The target is a carboxymuconolactone decarboxylase-like domain-containing protein from Gammaproteobacteria.

Its sequence, which may be one domain of the protein: MNDDEKTRDYNKAVAAFAKRYLPYKQPLLKTIENFSPELADVVIRHGLYEIWEEMTPLLSYRDKEIATLAALITDNTVMKEITAHTENCLIQGMSKKEVLEILTVLTLYIGVPKIINVMDAVKQAFENYDQHIKNKG

The binder is a 118-residue nanobody that starts as: EVQLVESGGGLVQPGGSLTLSCAASGSTVSKYFFAWYRQAPGKKRELVAGIASDGSAGYMDSVKGRFTISRDNAKNSVYLQMNSLRAEDTAVYYCAASDSIWSLLQYWGQGTLVTVSS

Computed backbone of the complex, before any changes:
């Protein structure tokens, strides 16, 4: 991929991110750029655009968020990411009950202690979502 | 627990300027990101601007070039400089914050009223 194609795709990634989640989060992408342009290329252009928009057209955003949340919960060390992607599941229309069923299913594969370990991160997402809905007023 | 208090609202004429402040208390917020929202009468609350912990800022198209968001981590404070104000900028302005770059906003202030009238 040449530099012009990378630049065009990066701009599309920023636009897709703003449309998909929340426009105010665009400045956070600049933080990644300032830390490492190479990391920004991987996370923002490749991840947020190529993987999420071009390479996976059959899965809905909800499907991709469920897969992501399951992977992050299985890793069990990335609590802020678990919170963020639980929020994303709710934004995509999942109920809190449906999120809890994901946790229930994962118990079969990762065990009760790991599910307990992520409970606070999931609760935080529920609280954040409740405030989000309340403040859209 | 973080508490946010907005100040600096008031009455201003079209073309005028105003600086809003958001003071954070209850925790160190240097790693937090902040956003300003506004709600005009009879309308939904809308995003105005956001600022990351490193000072990187973003703006909605309706305010680009007129508004500047900034932060002073030593004072646990965030500011919105509003220039070239228009009647459509009349709204209650809310400060909001989160401690995660990917999460929804966790903390919200009570708002400060900005009125732009001739």
């Amino acid at each position: 991929m040449n530099d012009d194609e990378k630049t065009r795709d990066y701009n599309k990634a920023v636009a897709a991110f703003a449309k998909r989640y929340l426009p105010y989060k665009q400045p956070l992408l600049k933080t990644i750029e300032n830390f490492s342009p190479e990391l920004a290329d991987v996370v923002i252009r490749h991840g947020l655009y190529e993987i999420w928009e071009e390479m996976t057209p059959l899965l809905s955003y909800r499907d991709k968020e469920i897969a992501t949340l399951a992977a992050l919960i299985t890793d069990n060390t990335v609590m802020k990411e678990i919170t963020a992607h639980t929020e994303n599941c709710l934004i995509q229309g999942m109920s809190k009950k449906e999120v809890l069923e994901i946790l229930t299913v994962l118990t079969l594969y990762i065990g009760v202690p790991k599910i307990i370990n992520v409970m606070d991160a999931v609760k935080q997402a529920f609280e954040n979502y409740d405030q989000h809905i309340k403040n859209k007023g | 627990e973080v508490q946010l208090v907005e100040s600096g609202g008031g009455l201003v004429q079209p073309g005028g300027s105003l600086t809003l402040s958001c003071a954070a208390s209850g925790s160190t917020v240097s790693k937090y990101f902040f956003a300003w929202y506004r709600q005009a009468p009879g309308k939904k609350r809308e995003l105005v601007a956001g600022i990351a912990s490193d000072g990187s800022a973003g703006y909605m198209d309706s305010v680009k070039g007129r508004f500047t968001i900034s932060r002073d981590n030593a004072k646990n404070s965030v500011y919105l400089q509003m220039n070239s104000l228009r009647a459509e900028d009349t709204a209650v302005y809310y400060c909001a914050a989160s401690d995660s770059i990917w999460s929804l906003l966790q903390y919200w202030g009570q708002g400060t009223l900005v009125t732009v009238s001739s």

The site is mostly helical, bringing together the target's Pro23 to Asn34, Lys80 to Glu87 and the C-terminal stretch. The starting nanobody meets it chiefly with CDR3, supported by CDR1, CDR2 and the framework. Numbering runs sequentially along each chain, not by an antibody scheme. All structures and binding outcomes here are computed, not measured.

## Leu104Asp

Leu104Asp, in CDR3, is predicted to impair binding. The leucine lies against target Leu22, Glu87, Ile91, Asn128, Tyr129 and His132, and the variant cannot be placed reliably. A carboxylate probably pays for both burial and the nearness of target Glu87.

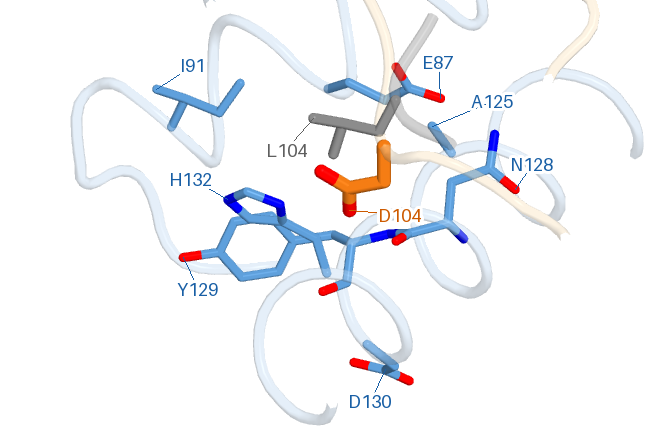
Leu104Asp laid onto the earlier pose, with the old side chain gray, the new one orange and target residues, including Glu87, Ile91 and Tyr129, blue. Only one of the repeated predictions is pictured each time, with dashes for its possible hydrogen bonds; the discussion ignores those that don't recur across predictions.

## Ser103Arg

Ser103Arg is also expected to hurt. The serine's backbone hydrogen-bonds to target Tyr24 and Lys25, whereas the arginine variant has no dependable pose. A long cation may fit poorly beside that lysine.

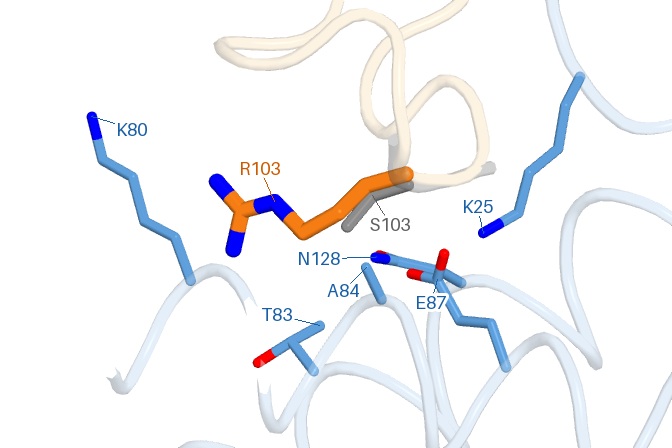
Ser103Arg with target Lys25, Lys80 and Glu87.

## Ser56His, Ala57Val, Ile101Thr and Gln106Asp

This combination is inferior by the score. Originally, binder Ser56 meets target Lys30 and Asn34, while binder Ala57 grazes target Pro27. Binder Ile101 and Gln106 rest on target Leu28 and Asn128, respectively. The variant's placement is uncertain, and no single replacement can be blamed.

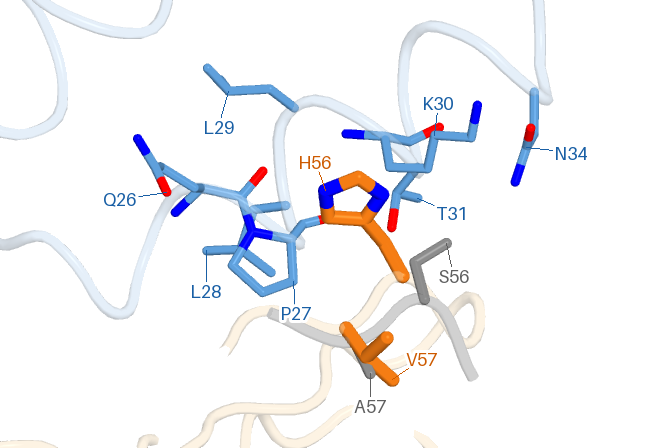
Ser56His and Ala57Val laid onto the earlier pose, with target Pro27, Lys30 and Asn34.

## Ser103Ala

Ser103Ala is predicted to be deleterious, and yields no reliable pose. Alanine is small and uncharged, so bulk and charge cannot be the whole story here. Since the serine bonds to the target through its backbone, its hydroxyl may matter indirectly, by shaping the loop.

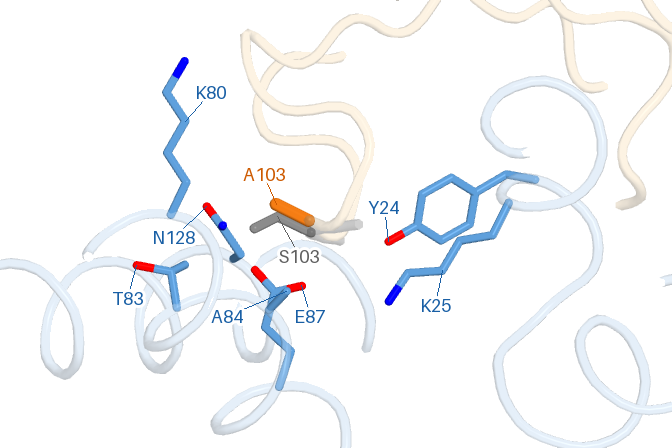
Ser103Ala with target Tyr24, Lys25 and Glu87.

## Asp99Arg

Reversing a CDR3 charge with Asp99Arg is expected to hurt. The aspartate's backbone hydrogen-bonds to target Lys80, and the variant's contacts are unresolved. Repulsion between arginine and that lysine is a plausible cause.

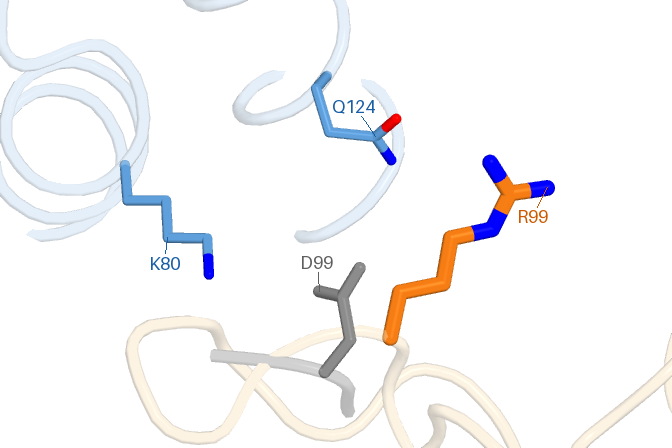
Asp99Arg with target Lys80 and Gln124.

## Asp54Gln, Ser56Gln, Gly58Ala and Ser103Pro

Together these are predicted to impair binding, and no clear pose emerges. Binder Asp54 and Ser56 originally hydrogen-bond to target Thr31 and Asn34, with binder Gly58 skimming target Pro27. Proline removes an amide hydrogen where the binder's backbone engages target Tyr24 and Lys25, which makes it a suspect, though an unproven one.

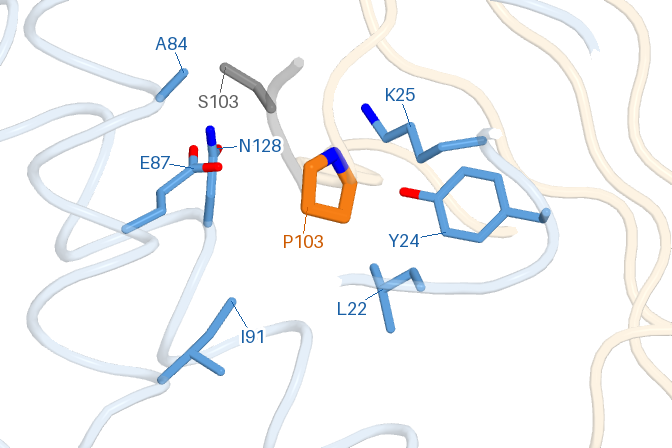
Ser103Pro laid onto the earlier pose, with target Tyr24, Lys25 and Glu87.

## Gly50Ser

Gly50Ser, in CDR2, is predicted to improve binding and becomes the best design so far. Glycine only brushes target Pro27, but serine sits against target Tyr24 and hydrogen-bonds to its backbone. This apparently outweighs a lost contact between binder Trp102 and target Leu29.

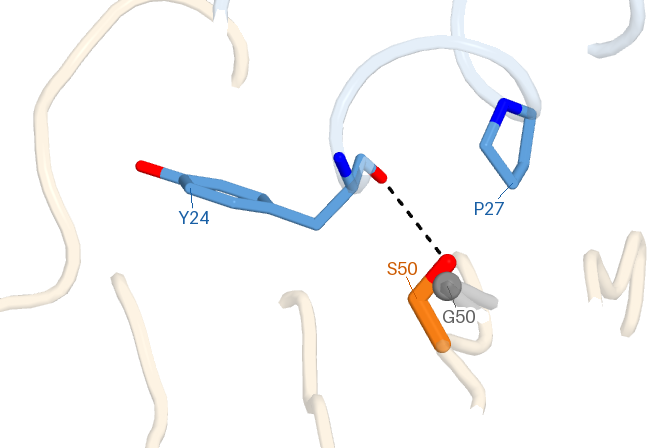
Gly50Ser with target Tyr24 and Pro27.

## Phe33Val, Asp54Asn, Ser98Ala and Ile101Thr

By the score, this variant is far inferior to the Ser50 design. Beforehand, binder Phe33 covers target Tyr24, Pro27 and Leu28, and binder Ile101 shares that leucine. Binder Asp54 bonds to target Thr31, while binder Ser98 has no lasting contact. Thinning the hydrophobic cover could explain the loss, but the pose is uncertain and the effects are inseparable.

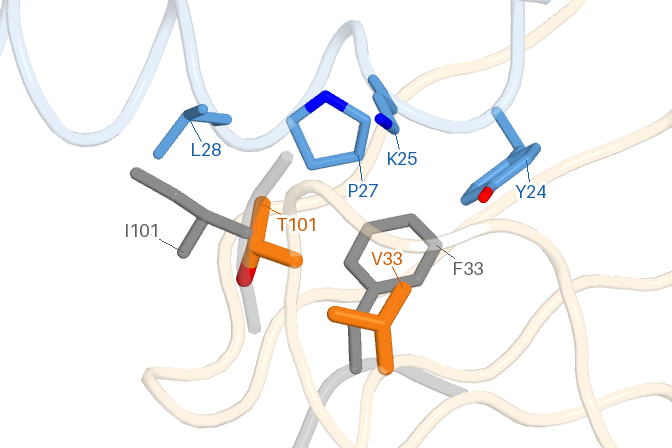
Ile101Thr and Phe33Val with target Tyr24, Pro27 and Leu28.

## Trp102Ile

Trp102Ile is predicted to be neutral and is not kept. Tryptophan reaches target Phe17, Ile32 and Val43. Isoleucine instead meets target Leu28, Lys80, Glu81 and Ala84, with a backbone hydrogen bond to target Lys25. Some neighboring contacts lapse, including binder Leu104 with target Ile91, so this looks like an even trade.

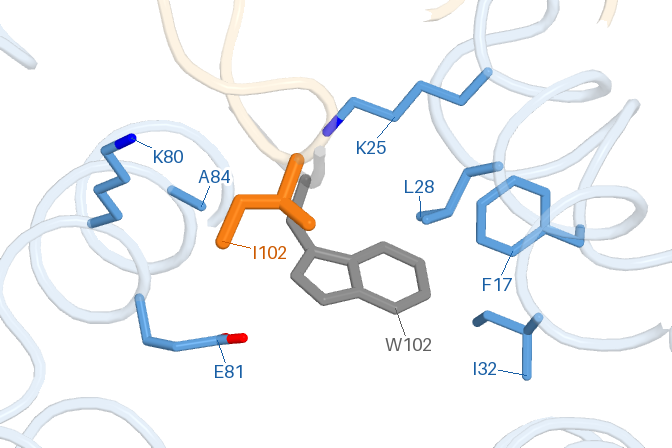
Trp102Ile with target Phe17, Leu28, Ile32 and Ala84.

## Phe33Pro, Asp54Glu, Trp102Ile and Leu105Phe

This set is expected to help, and all four replacements are carried forward. The pose shifts. Binder Pro33 gives up the phenylalanine's contacts, binder Glu54 keeps the bond to target Thr31, and binder Ile102 again nestles among target Leu28, Lys80, Glu81 and Ala84. Where binder Leu105 engages target Tyr24, its replacement merely grazes target Asn128.

The framework gains hydrogen bonds, from its Tyr37 to target His132 and from its Arg45 to the backbone of target Gln131, while binder Ser50 lets go of target Tyr24. The benefit may come from this reseating. Trp102Ile alone is neutral, so it seems insufficient by itself.

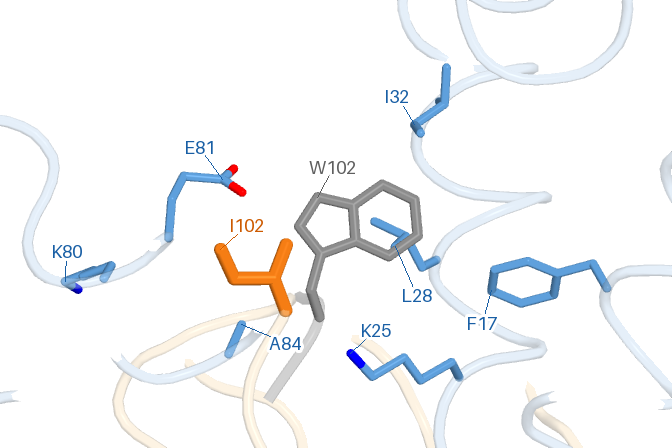
Trp102Ile in the combined variant, with target Leu28, Lys80, Glu81 and Ala84.

## Ala52Ile

Ala52Ile, in CDR2, is superior by the score and gives the new best design so far. Alanine scarcely reaches target Pro27 and Thr31, whereas isoleucine lies against target Pro27 and Leu28. Covering this nonpolar patch seems worth the hydrogen bonds lost from binder Glu54 to target Thr31 and from binder Ile102 to target Lys25.

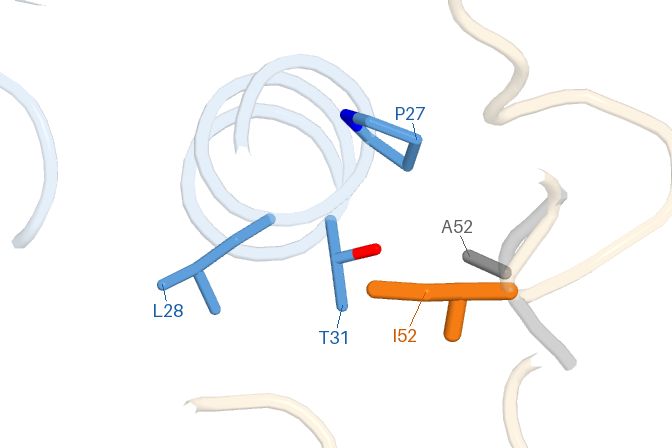
Ala52Ile with target Pro27, Leu28 and Thr31.

## Ile102Trp

The reversion Ile102Trp is predicted to be strongly deleterious. Tryptophan keeps target Leu28 and bonds through its backbone to target Lys25, but abandons the isoleucine's contacts with target Lys80, Glu81 and Ala84. Framework Tyr37 and Gln39 also lose their bonds to target His132 and Lys134. An exchange that is neutral in the earlier background now matters, perhaps because the shifted pose accommodates the large ring poorly.

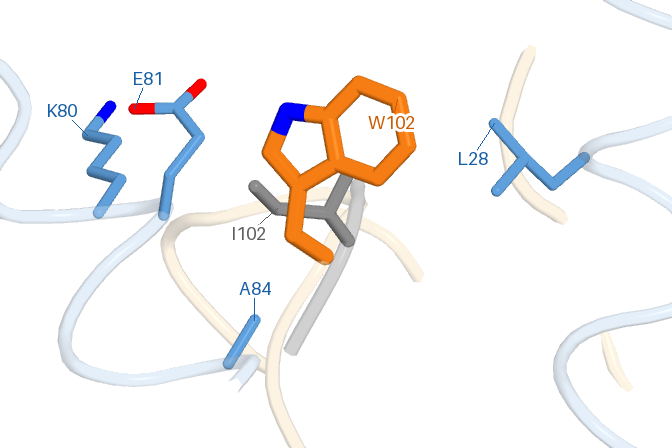
Ile102Trp with target Leu28, Lys80, Glu81 and Ala84.

## Ser56Leu, Tyr59Val, Ile102Leu and Ser103Gln

These replacements are expected to hurt considerably. In the best design so far, binder Ser56 rests on target Pro27, binder Ile102 bridges target Leu28 and Ala84, and binder Tyr59 and Ser103 make only glancing contacts. Without a trustworthy pose the cause stays open, although this is another losing variant that lacks binder Ser103.

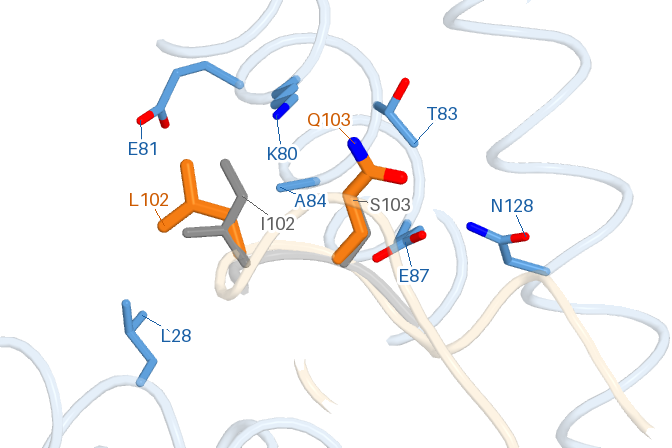
Ile102Leu and Ser103Gln with target Leu28, Lys80, Ala84 and Glu87.

## Tyr59Arg

Tyr59Arg, in CDR2, is predicted to impair binding severely. Tyrosine just skims target Pro23 and Gln26, and arginine makes no persistent contact. Binder Tyr37 stops leaning on target His132, but these small changes do not explain so large a loss.

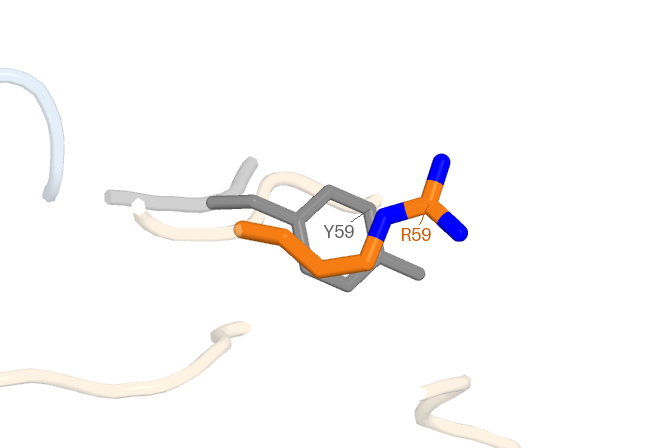
Tyr59Arg, with no target residue close enough to be drawn.

## Phe105His

With Phe105His in CDR3, the design is far inferior by the score. Phenylalanine only lightly touches target Tyr24 and Asn128, and the variant cannot be positioned with confidence. Such slight contacts explain little, though a nonpolar ring might support the loop itself.

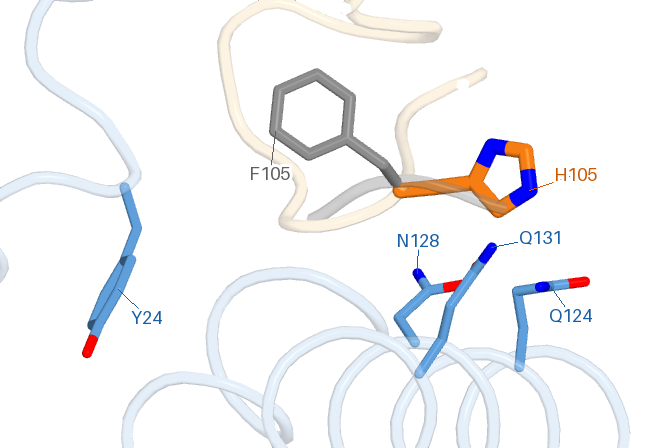
Phe105His with target Tyr24, Gln124, Asn128 and Gln131.

## Gly55Tyr

Gly55Tyr is expected to hurt badly. It swaps a marginal contact with target Lys30 for one with target Asn34. Elsewhere, binder Ile52 comes off target Leu28, and framework Tyr37 and Arg45 lose hydrogen bonds to target His132 and Lys134. Glycine may permit a CDR2 turn that tyrosine distorts.

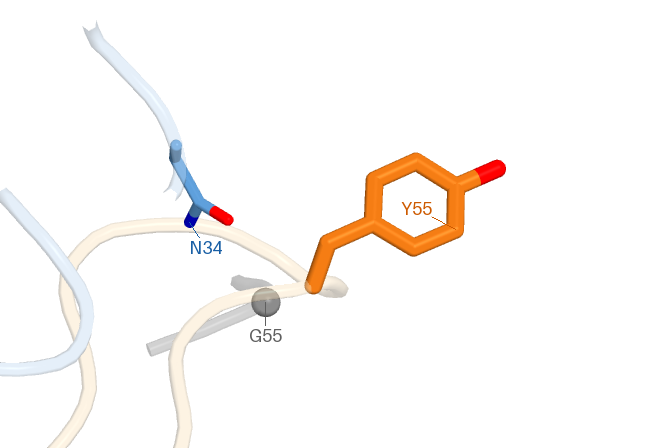
Gly55Tyr with target Asn34.

## Phe105Pro

Phe105Pro is predicted to be deleterious. The proline settles against target Tyr24, as do binder Ala35 and Ser50. However, binder Ser56, Asp99 and Gln106 lose contacts with target Pro27, Lys80 and Asn128, respectively. Constraining the backbone may buy local packing at the expense of the wider fit.

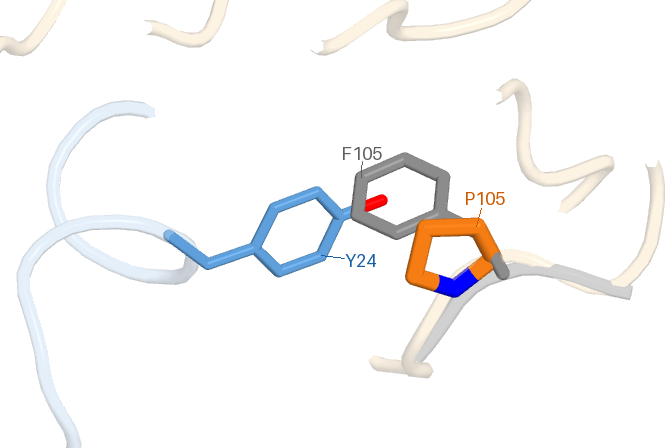
Phe105Pro with target Tyr24.

## The resulting design

The overall best design carries Phe33Pro, Gly50Ser, Ala52Ile, Asp54Glu, Trp102Ile and Leu105Phe. It is far superior to the start by the score, and its interface is predicted with moderate confidence.

Its sequence: EVQLVESGGGLVQPGGSLTLSCAASGSTVSKYPFAWYRQAPGKKRELVASIISEGSAGYMDSVKGRFTISRDNAKNSVYLQMNSLRAEDTAVYYCAASDSIISLFQYWGQGTLVTVSS

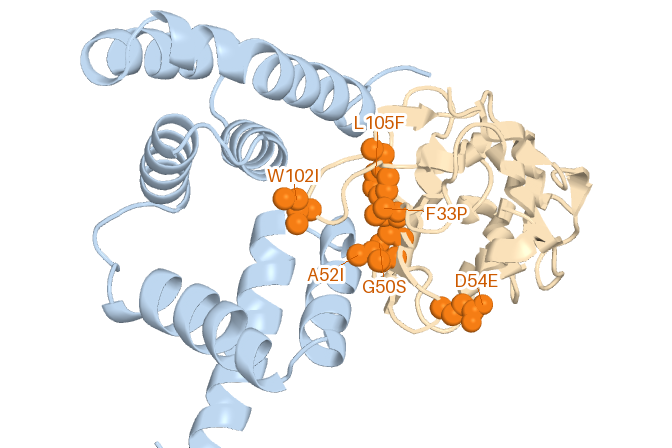
The final complex, with the target pale blue, the binder pale orange and side chains that differ from the start as orange spheres.

## What this target wants

The predictions favor a center of aliphatic side chains. Binder Ile52 covers target Pro27 and Leu28, binder Ile101 joins it on that leucine, and binder Ile102 reaches across to target Lys80, Glu81 and Ala84. Binder Leu104 sits among target Tyr24, Glu87, Asn128, Tyr129 and His132. Alongside, the predictions favor polar framework contacts, with binder Tyr37, Gln39 and Arg45 hydrogen-bonding to target His132, Lys134 and Gln131.

They also favor keeping the binder's Asp99 and Ser103, and its Gly55, Tyr59 and Phe105, even though the last three hardly touch the target. They argue against an acid at binder position 104, arginine at 99, and tryptophan at 102 once the pose has shifted. That last preference depends on the surrounding sequence, so a replacement should be judged again whenever the binder reseats.